# Side-chain swaps in an antibody Fv against a DUF2190 family protein

Target, a DUF2190 family protein: MKNSIQRGHSLAIIAAAAVESGQLVVAGRMVGVAGADADAGDRVEIHLEGVYELTKTPTQAWSVGALVYAVPATGVLTTAASGNVLVGVAVEATVNPSATGIVRLNGSFSPAAA

Starting Fv: VH: QVQLQESGPGLVKPSETLSLTCTVSGFSISKDEWHWVRQAPGKGLEWLGVIYTDGGTNYNTPFTSRLTISVDTSKNQFSLKLSSVTAADTAVYYCAREYQLGLGHWGQGTLVTVSS VL: EIVLTQSPDFQSVTPKEKVTITCRASQSVKGFFHWYQQKPDQSPKLLIKHATILDSGIPSRFSGSGSGTDFTLTINSLEAEDAATYYCQQDFDEPYTFGQGTKLEIK

Folding the sequences together gives this model.
């Protein structure tokens, strides 16, 4: 297929700020996990699909299948939708408090905050 | 803009139930987390509890037996009921919205006095 | 529960000066820490979220720093309208707790 570039489950972007490997990165309507450390201005590959353990708002309990959003400025995950970017769904329940949650990334563009 | 407005009786007798409603305008209540915070006259802020997007609640420890927070999505309102009140429950009561980190929107507050 | 201790309790300040207010948590709250401003007879207003991020519409003379247990709110070039009581708050663990407040007055 001559117009195919790549599979699209990961993409290279220019990091807007320094990122660490495993960090959730919000780039407009795209959300992905950085595959390596990168300085601001460097290229970094982000993974748009997969199941990851990511930082969440500590004082939320999640149920399996809950919609999960990222706060754009921090990448912190929350079940609150407003002003936040859809990331995917919780694949395991979490307790309150808990520092991380297990999320399956949706592999698609985030819609406008509902 | 999102606006929050507390309403309810300003005077409650000891041992009765304090009941307040927060009316939300400019946004759907079902998408975010909603808090009650109070401030006794001349004192600091005290967190009472939260209701989450799934309807779950969490309450500050001294209030777990007396406090109920609930939501009515059809009226775009959430409410507070605090049973068995005493003079120590006299305070300004605020409703607040959390949608990102921190309590980004607050109501104007309503003073509730507990007096015999 | 996590205790937040602010310093100072009160400060009388001159316009255009730099002001710092500190808050110390009894245990690490990482970055789940916020600053609020409350003017007399008004509700609190969020200033700084997640330790360092200005809330929308907050003047750039306000800044926050710190992580873990030690946090600072800074007002560069104080204005008369900044006279208020300032509260720190953590939401790392329940119950959410606030500092006791720092009252700033203009000389």
């Amino acid at each position: 297929m001559k117009n195919s570039i790549q599979r699209g489950h990961s993409l290279a972007i220019i990091a807007a700020a320094a990122v660490e490997s495993g960090q959730l990165v919000v780039a407009g309507r795209m959300v992905g996990v950085a595959g390596a450390d990168a300085d601001a201005g460097d290229r970094v590959e982000i993974h748009l699909e997969g199941v990851y353990e990511l930082t969440k708002t500590p004082t939320q309990a999640w149920s399996v299948g809950a919609l999960v959003y990222a706060v754009p400025a921090t990448g912190v995950l929350t079940t609150a939708a407003s002003g936040n970017v859809l990331v995917g769904v919780a694949v395991e329940a979490t307790v309150n408090p808990s520092a991380t949650g297990i999320v399956r990334l949706n592999g698609s563009f985030s819609p406008a905050a509902a | 803009q999102v606006q929050l407005q507390e309403s309810g009786p300003g005077l409650v007798k000891p041992s009765e139930t304090l009941s307040l409603t927060c009316t939300v305008s400019g946004f759907s209540i079902s998408k975010d987390e909603w808090h009650w915070v109070r401030q006794a006259p001349g004192k600091g802020l005290e967190w009472l509890g939260v209701i989450y997007t799934d309807g779950g609640t969490n309450y500050n420890t001294p209030f777990t037996s007396r406090l109920t927070i609930s939501v009515d999505t059809s009226k775009n309102q959430f409410s507070l009921k605090l049973s068995s009140v005493t003079a120590a429950d006299t305070a300004v009561y605020y409703c607040a919205r959390e949608y990102q980190l921190g309590l980004g929107h607050w109501g104007q507050g309503t003073l509730v006095t507990v007096s015999s | 529960e996590i205790v937040l201790t602010q310093s100072p309790d009160f400060q009388s300040v001159t316009p255009k000066e730099k002001v710092t207010i500190t808050c110390r948590a009894s245990q690490s709250v990482k970055g789940f820490f916020h600053w609020y401003q409350q003017k007399p007879d008004q509700s609190p207003k969020l200033l700084i979220k997640h330790a360092t991020i200005l809330d929308s519409g907050i003047p750039s003379r306000f800044s926050g720093s710190g992580s873990g247990t030690d946090f600072t709110l800074t007002i560069n070039s104080l204005e008369a309208e900044d006279a208020a009581t300032y509260y720190c708050q953590q939401d790392f663990d329940e119950p959410y707790t606030f500092g006791q407040g720092t009252k700033l007055e203009i000389k």

Everything said here about structure and binding comes from computed predictions, with nothing measured.

## The Ser82 loop and the edge near Asn96

The first mutant changed H:Phe27 to Tyr and H:Tyr99 to Trp (H: and L: mark the heavy and light chains, each numbered sequentially, and target residues have no prefix). It was predicted to be a far weaker binder than the starting design, which remained the incumbent. Both original rings lay against Ser82, and the H:Tyr99 backbone hydrogen-bonded to Asn84. The mutant could not be placed reliably, so crowding by the larger side chains is only a guess.

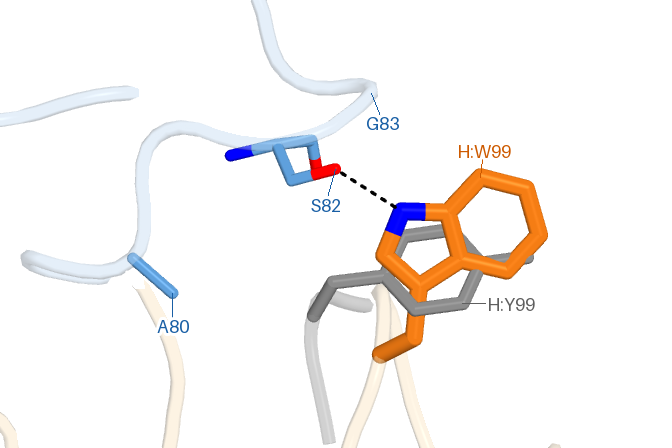
H:Tyr99 to Trp, with the old side chain gray, the new one orange, and target residues Ala80, Ser82 and Gly83 blue. The close-ups each come from a single predicted structure, whose polar contacts are dashed; the text follows the consensus of the predictions, so the two can differ.

Swapping H:Asn58 to His and L:Glu94 to Ser made predicted binding stronger, and both swaps were kept. H:58 only grazed Asn96 before and after, while the serine gave up glutamate's hydrogen bond to Asn96 and most of its contact with Thr59. These contacts did not explain the gain.

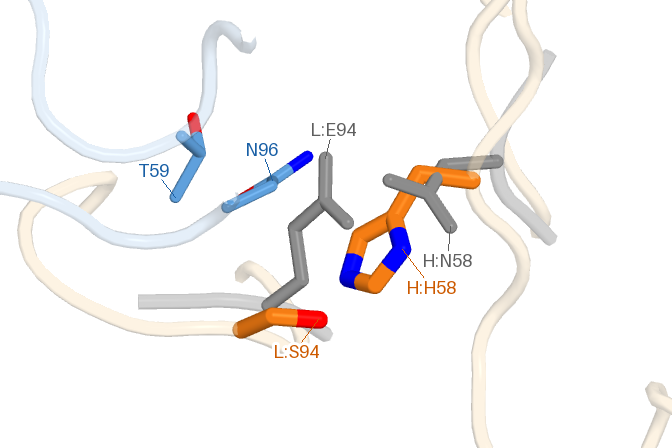
L:Glu94 to Ser and H:Asn58 to His beside Thr59 and Asn96.

Next came H:Thr53 to Arg with L:Ser94 to Thr. Here the pair sharply lowered modelled binding. H:Thr53 had brushed Thr79 and Ala80, and L:Ser94 had brushed Thr59. No dependable complex emerged, perhaps because the long, charged arginine lacked room.

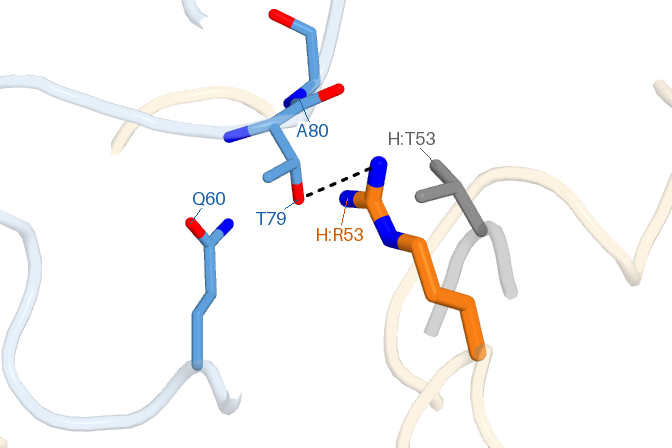
H:Thr53 to Arg near Gln60, Thr79 and Ala80.

## The surface around Pro58 and Val76

As a variant of the incumbent, H:His58 to Asp with L:Phe32 to Trp was computed to be a much weaker binder. The histidine had sat lightly on Asn96, while the phenylalanine covered the nonpolar Pro58 and Val76. With the new arrangement uncertain, either the added charge or the wider ring could have been responsible.

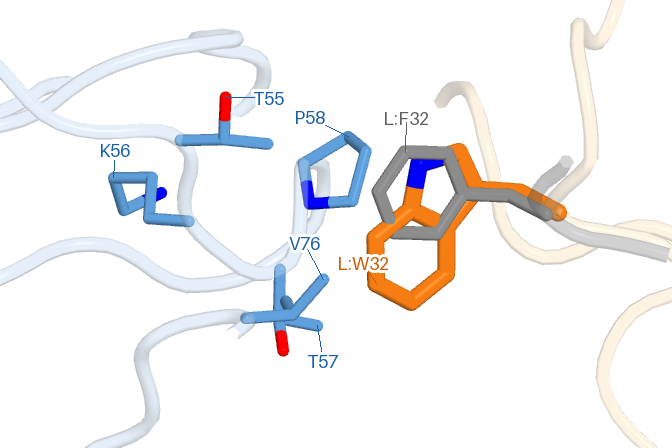
L:Phe32 to Trp with Val76 and the stretch from Thr55 to Pro58.

From what the model said, H:Leu101 to Trp with L:Phe32 to Val likely diminished binding greatly. The leucine had rested on Thr74 and shared Val76 with L:Phe32. Enlarging one partner and shrinking the other may have spoiled their hydrophobic fit, though there was no trustworthy structure to check.

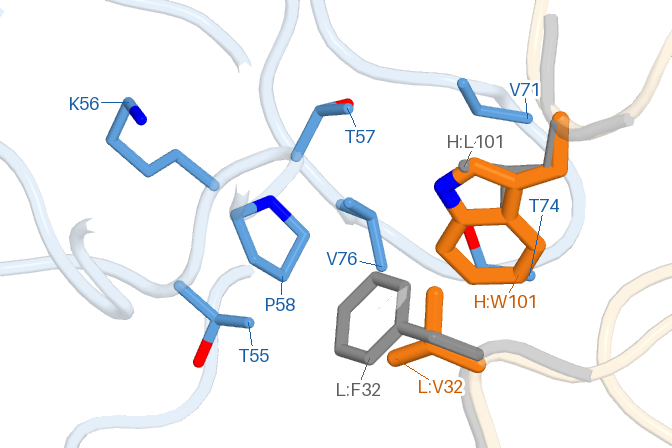
H:Leu101 to Trp and L:Phe32 to Val, overlaid on the earlier pose near Pro58, Val71, Thr74 and Val76.

With L:Ile53 to Leu and L:Asp91 to Leu, predicted affinity decreased steeply. The isoleucine had leaned on Ala73, and the aspartate had skimmed Pro58 and Thr59. Those modest contacts did not explain why the mutant had no clear binding mode.

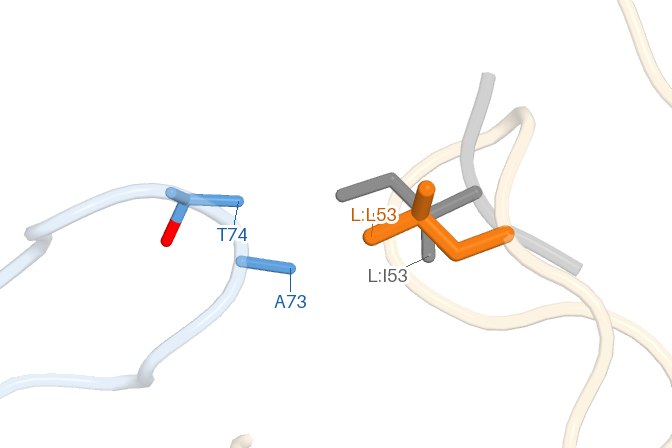
L:Ile53 to Leu next to Ala73 and Thr74.

## Polar contacts at Gln60 and Ser82

The mutant carrying H:Glu33 to Asp and L:Phe92 to Ser was predicted to be a stronger binder than the incumbent, and replaced it. The shorter acid kept the hydrogen bond to Gln60 without packing against it. Where the phenylalanine had pressed on Pro58, serine merely brushed Pro58, Thr59 and Pro97. Aspartate has less flexibility to lose on binding, which may have helped, but neither swap was tested alone.

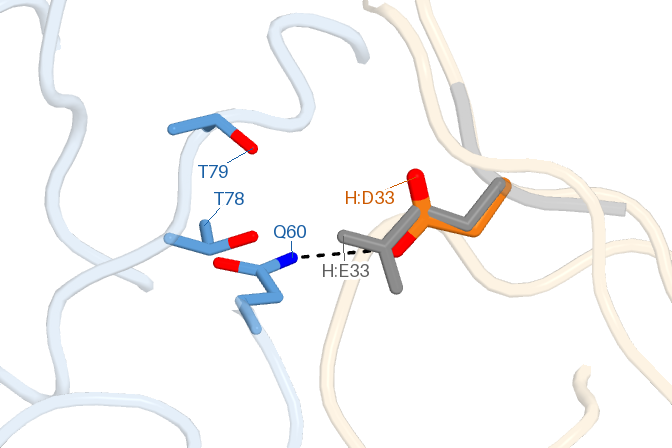
H:Glu33 to Asp with Gln60, Thr78 and Thr79.

Changing H:Asp32 to Asn and H:Asp33 to Asn made computed binding far weaker. H:Asp32 had hydrogen-bonded to both the side chain and backbone of Ser82, and H:Asp33 to Gln60. The amides kept none of these bonds despite their similar size, suggesting that the carboxylates mattered. The bonds from H:Tyr99 and H:Gln100 to Asn84 also disappeared, and new ones from H:Asp54 to Ser63 and H:Glu98 to Gln60 did not compensate.

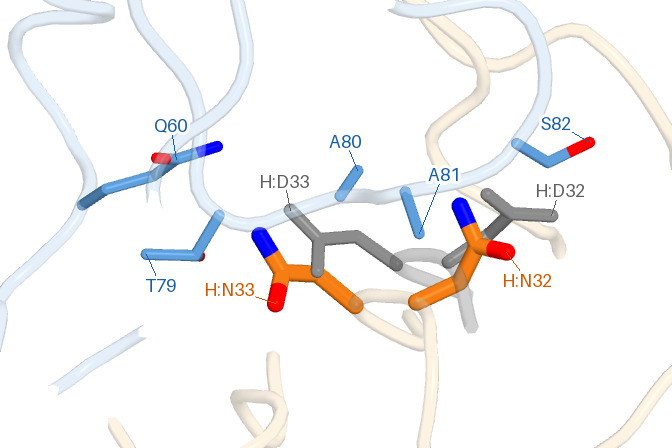
H:Asp32 to Asn and H:Asp33 to Asn facing Gln60 and the stretch from Thr79 to Ser82.

Another mutant combined H:Lys31 to Glu, H:Leu101 to Gly and L:Ser92 to Phe. Here the swaps lowered predicted binding. The glutamate kept the backbone bond to Ala81 and added a bond to Ser82, and the phenylalanine regained Pro58. Glycine, however, lost leucine's hold on Thr74 and Val76, and the bonds to Asn84 and from H:Asp32 to the Ser82 backbone broke. Removing the leucine plausibly left a gap and loosened its loop.

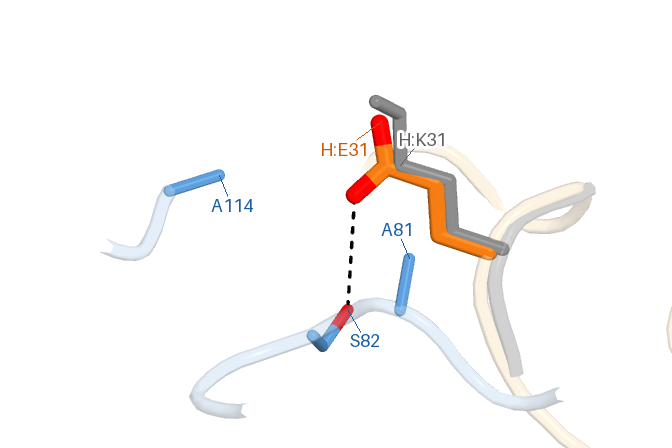
H:Lys31 to Glu near Ala81, Ser82 and Ala114.

As a variant of the incumbent, H:Asp32 to Asn with H:Thr53 to Ser was modelled as a weaker binder. Serine turned a glancing contact into a hydrogen bond with the Thr79 backbone, but asparagine again forfeited the aspartate's bonds to Ser82. The Asn84 bonds went too. Both mutants with H:Asn32 thus pointed to a preference for the acid.

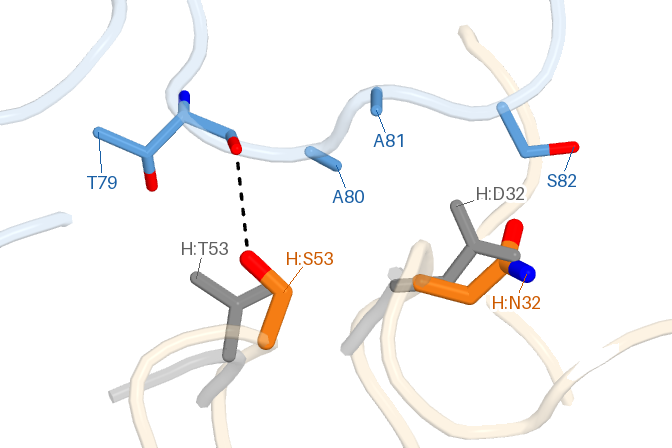
H:Asp32 to Asn and H:Thr53 to Ser along Thr79, Ala80, Ala81 and Ser82.

According to the model, H:Phe27 to Asn, L:Ile53 to Asn and L:Tyr96 to Leu together likely enhanced binding, and this mutant became the incumbent. H:Asn27 replaced ring packing with a hydrogen bond to Ser82, a reasonable match for a hydroxyl-bearing residue. L:Asn53 only skimmed Ala73 and Thr74, and L:Leu96 stayed against Thr59 without tyrosine's hydrogen bond. Packing appeared elsewhere on Ala80, Gly83 and Asn96. The Asn84 bonds and the bond from H:Asp32 to the Ser82 backbone were lost here as well, so they were apparently dispensable.

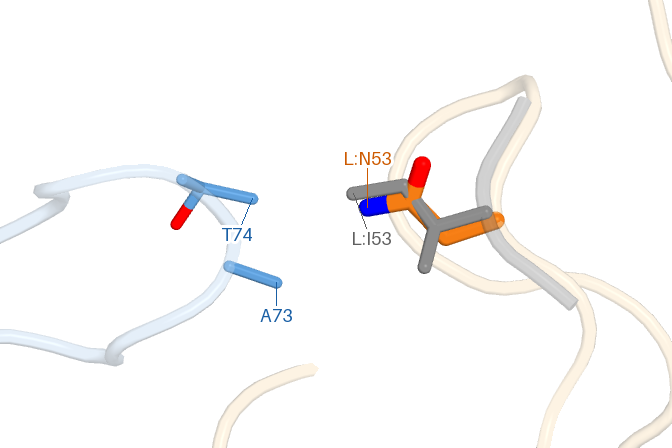
L:Ile53 to Asn beside Ala73 and Thr74.

With H:Asp33 to Asn and H:His58 to Asn, expected affinity decreased. H:Asn33 again failed to bond to Gln60, and H:Asn58 scarcely reached Asn96, against which the histidine had by then settled. Either loss could account for the drop.

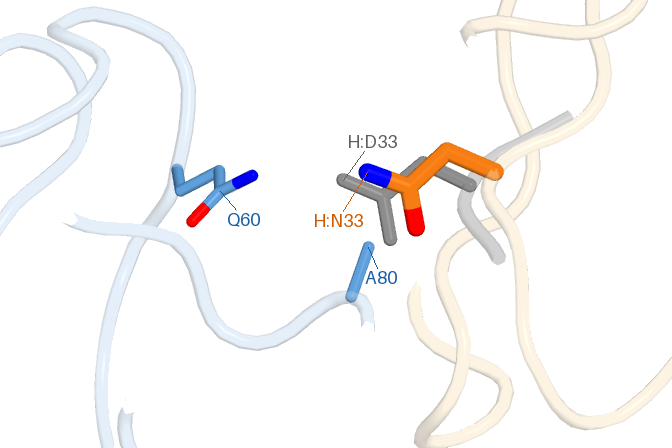
H:Asp33 to Asn near Gln60 and Ala80.

## Around Gly83 and Thr59

The mutant with H:Lys31 to Tyr and H:Tyr99 to Leu was predicted to be a far weaker binder than the incumbent. H:Tyr31 preserved the backbone bond to Ala81 and added packing against Ala81 and Ala114. H:Leu99 hardly met Ser82, whereas tyrosine had covered both Ser82 and Gly83. Losing a flat ring over these small residues seemed the likelier cause.

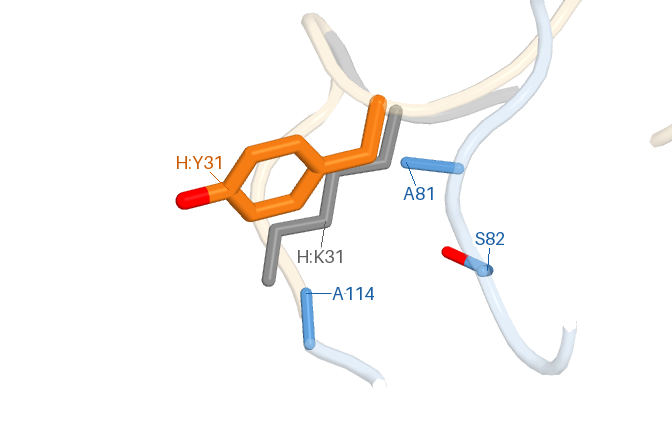
H:Lys31 to Tyr with Ala81, Ser82 and Ala114.

Swapping H:Gln100 to Glu and L:Ser94 to Glu made modelled binding much weaker, leaving no credible docked structure. The serine had made only light contacts, but the glutamine had lain against Val71 and hydrogen-bonded to the Gly83 backbone. Glutamate lacks that amide donor and would put a charge beside valine. Since the starting design docked with L:Glu94, suspicion fell mainly on H:Glu100.

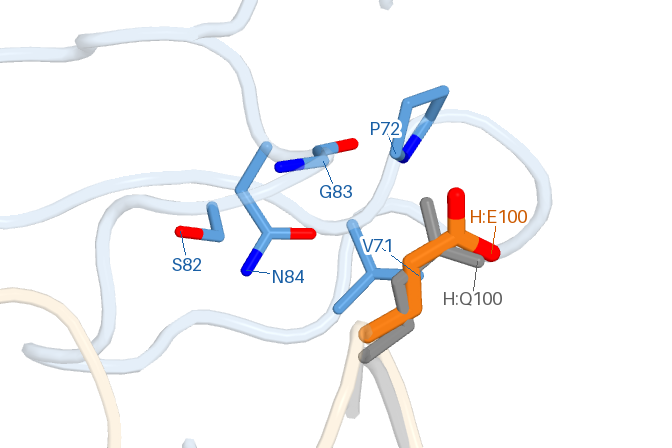
H:Gln100 to Glu among Val71, Pro72, Ser82, Gly83 and Asn84.

Then came L:Asn53 to Ile with L:Asp91 to Asn. Here the pair raised predicted binding and was carried forward. L:53 still only brushed Ala73 and Thr74, while L:Asn91 added Thr57 to its faint contacts with Pro58 and Thr59. Elsewhere L:Ser94 gained a hydrogen bond to Asn96, as H:His58 eased off Asn96 and H:Leu101 off Thr74. Removing a charge beside an uncharged loop may have helped, but the contacts did not settle it.

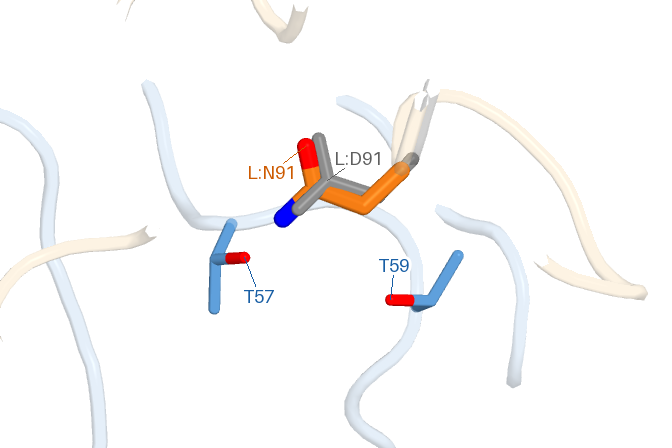
L:Asp91 to Asn next to Thr57 and Thr59.

## The whole interface

That mutant was the best overall, predicted to bind far better than the start. It differed by H:Asn27, H:Asp33, H:His58, L:Asn91, L:Ser92, L:Ser94 and L:Leu96, with L:53 back at isoleucine.

Final Fv: VH: QVQLQESGPGLVKPSETLSLTCTVSGNSISKDDWHWVRQAPGKGLEWLGVIYTDGGTHYNTPFTSRLTISVDTSKNQFSLKLSSVTAADTAVYYCAREYQLGLGHWGQGTLVTVSS VL: EIVLTQSPDFQSVTPKEKVTITCRASQSVKGFFHWYQQKPDQSPKLLIKHATILDSGIPSRFSGSGSGTDFTLTINSLEAEDAATYYCQQNSDSPLTFGQGTKLEIK

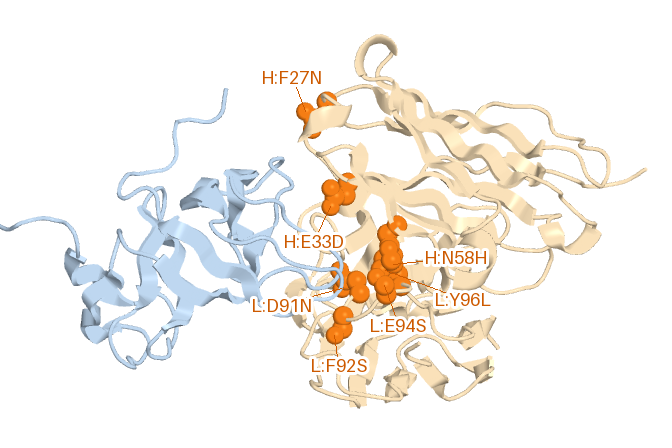
The final complex, with the target pale blue, the binder pale orange and side chains that differ from the start as orange spheres.

The predictions favored surrounding Ser82 with hydrogen-bonding partners (H:Asn27, H:Asp32 and H:Arg97), with a tyrosine ring at H:99 and a neutral amide at H:100 reaching Gly83. Gln60 was best served by a short acid at H:33, while the unvaried H:Tyr52 bridged Thr59, Gln60 and Asn96. Pro58, Val71 and Val76 took the hydrophobic pair L:Phe32 and H:Leu101. Near Thr59, the best design had small, neutral polar residues at L:91, L:92 and L:94, plus leucine at L:96.

The predictions disfavored mutants that neutralized H:Asp32 or H:Asp33, put an acid at H:100 or arginine at H:53, or resized H:Tyr99, H:Leu101 or L:Phe32. Every mutant carried several swaps, so each single-position preference remains an inference.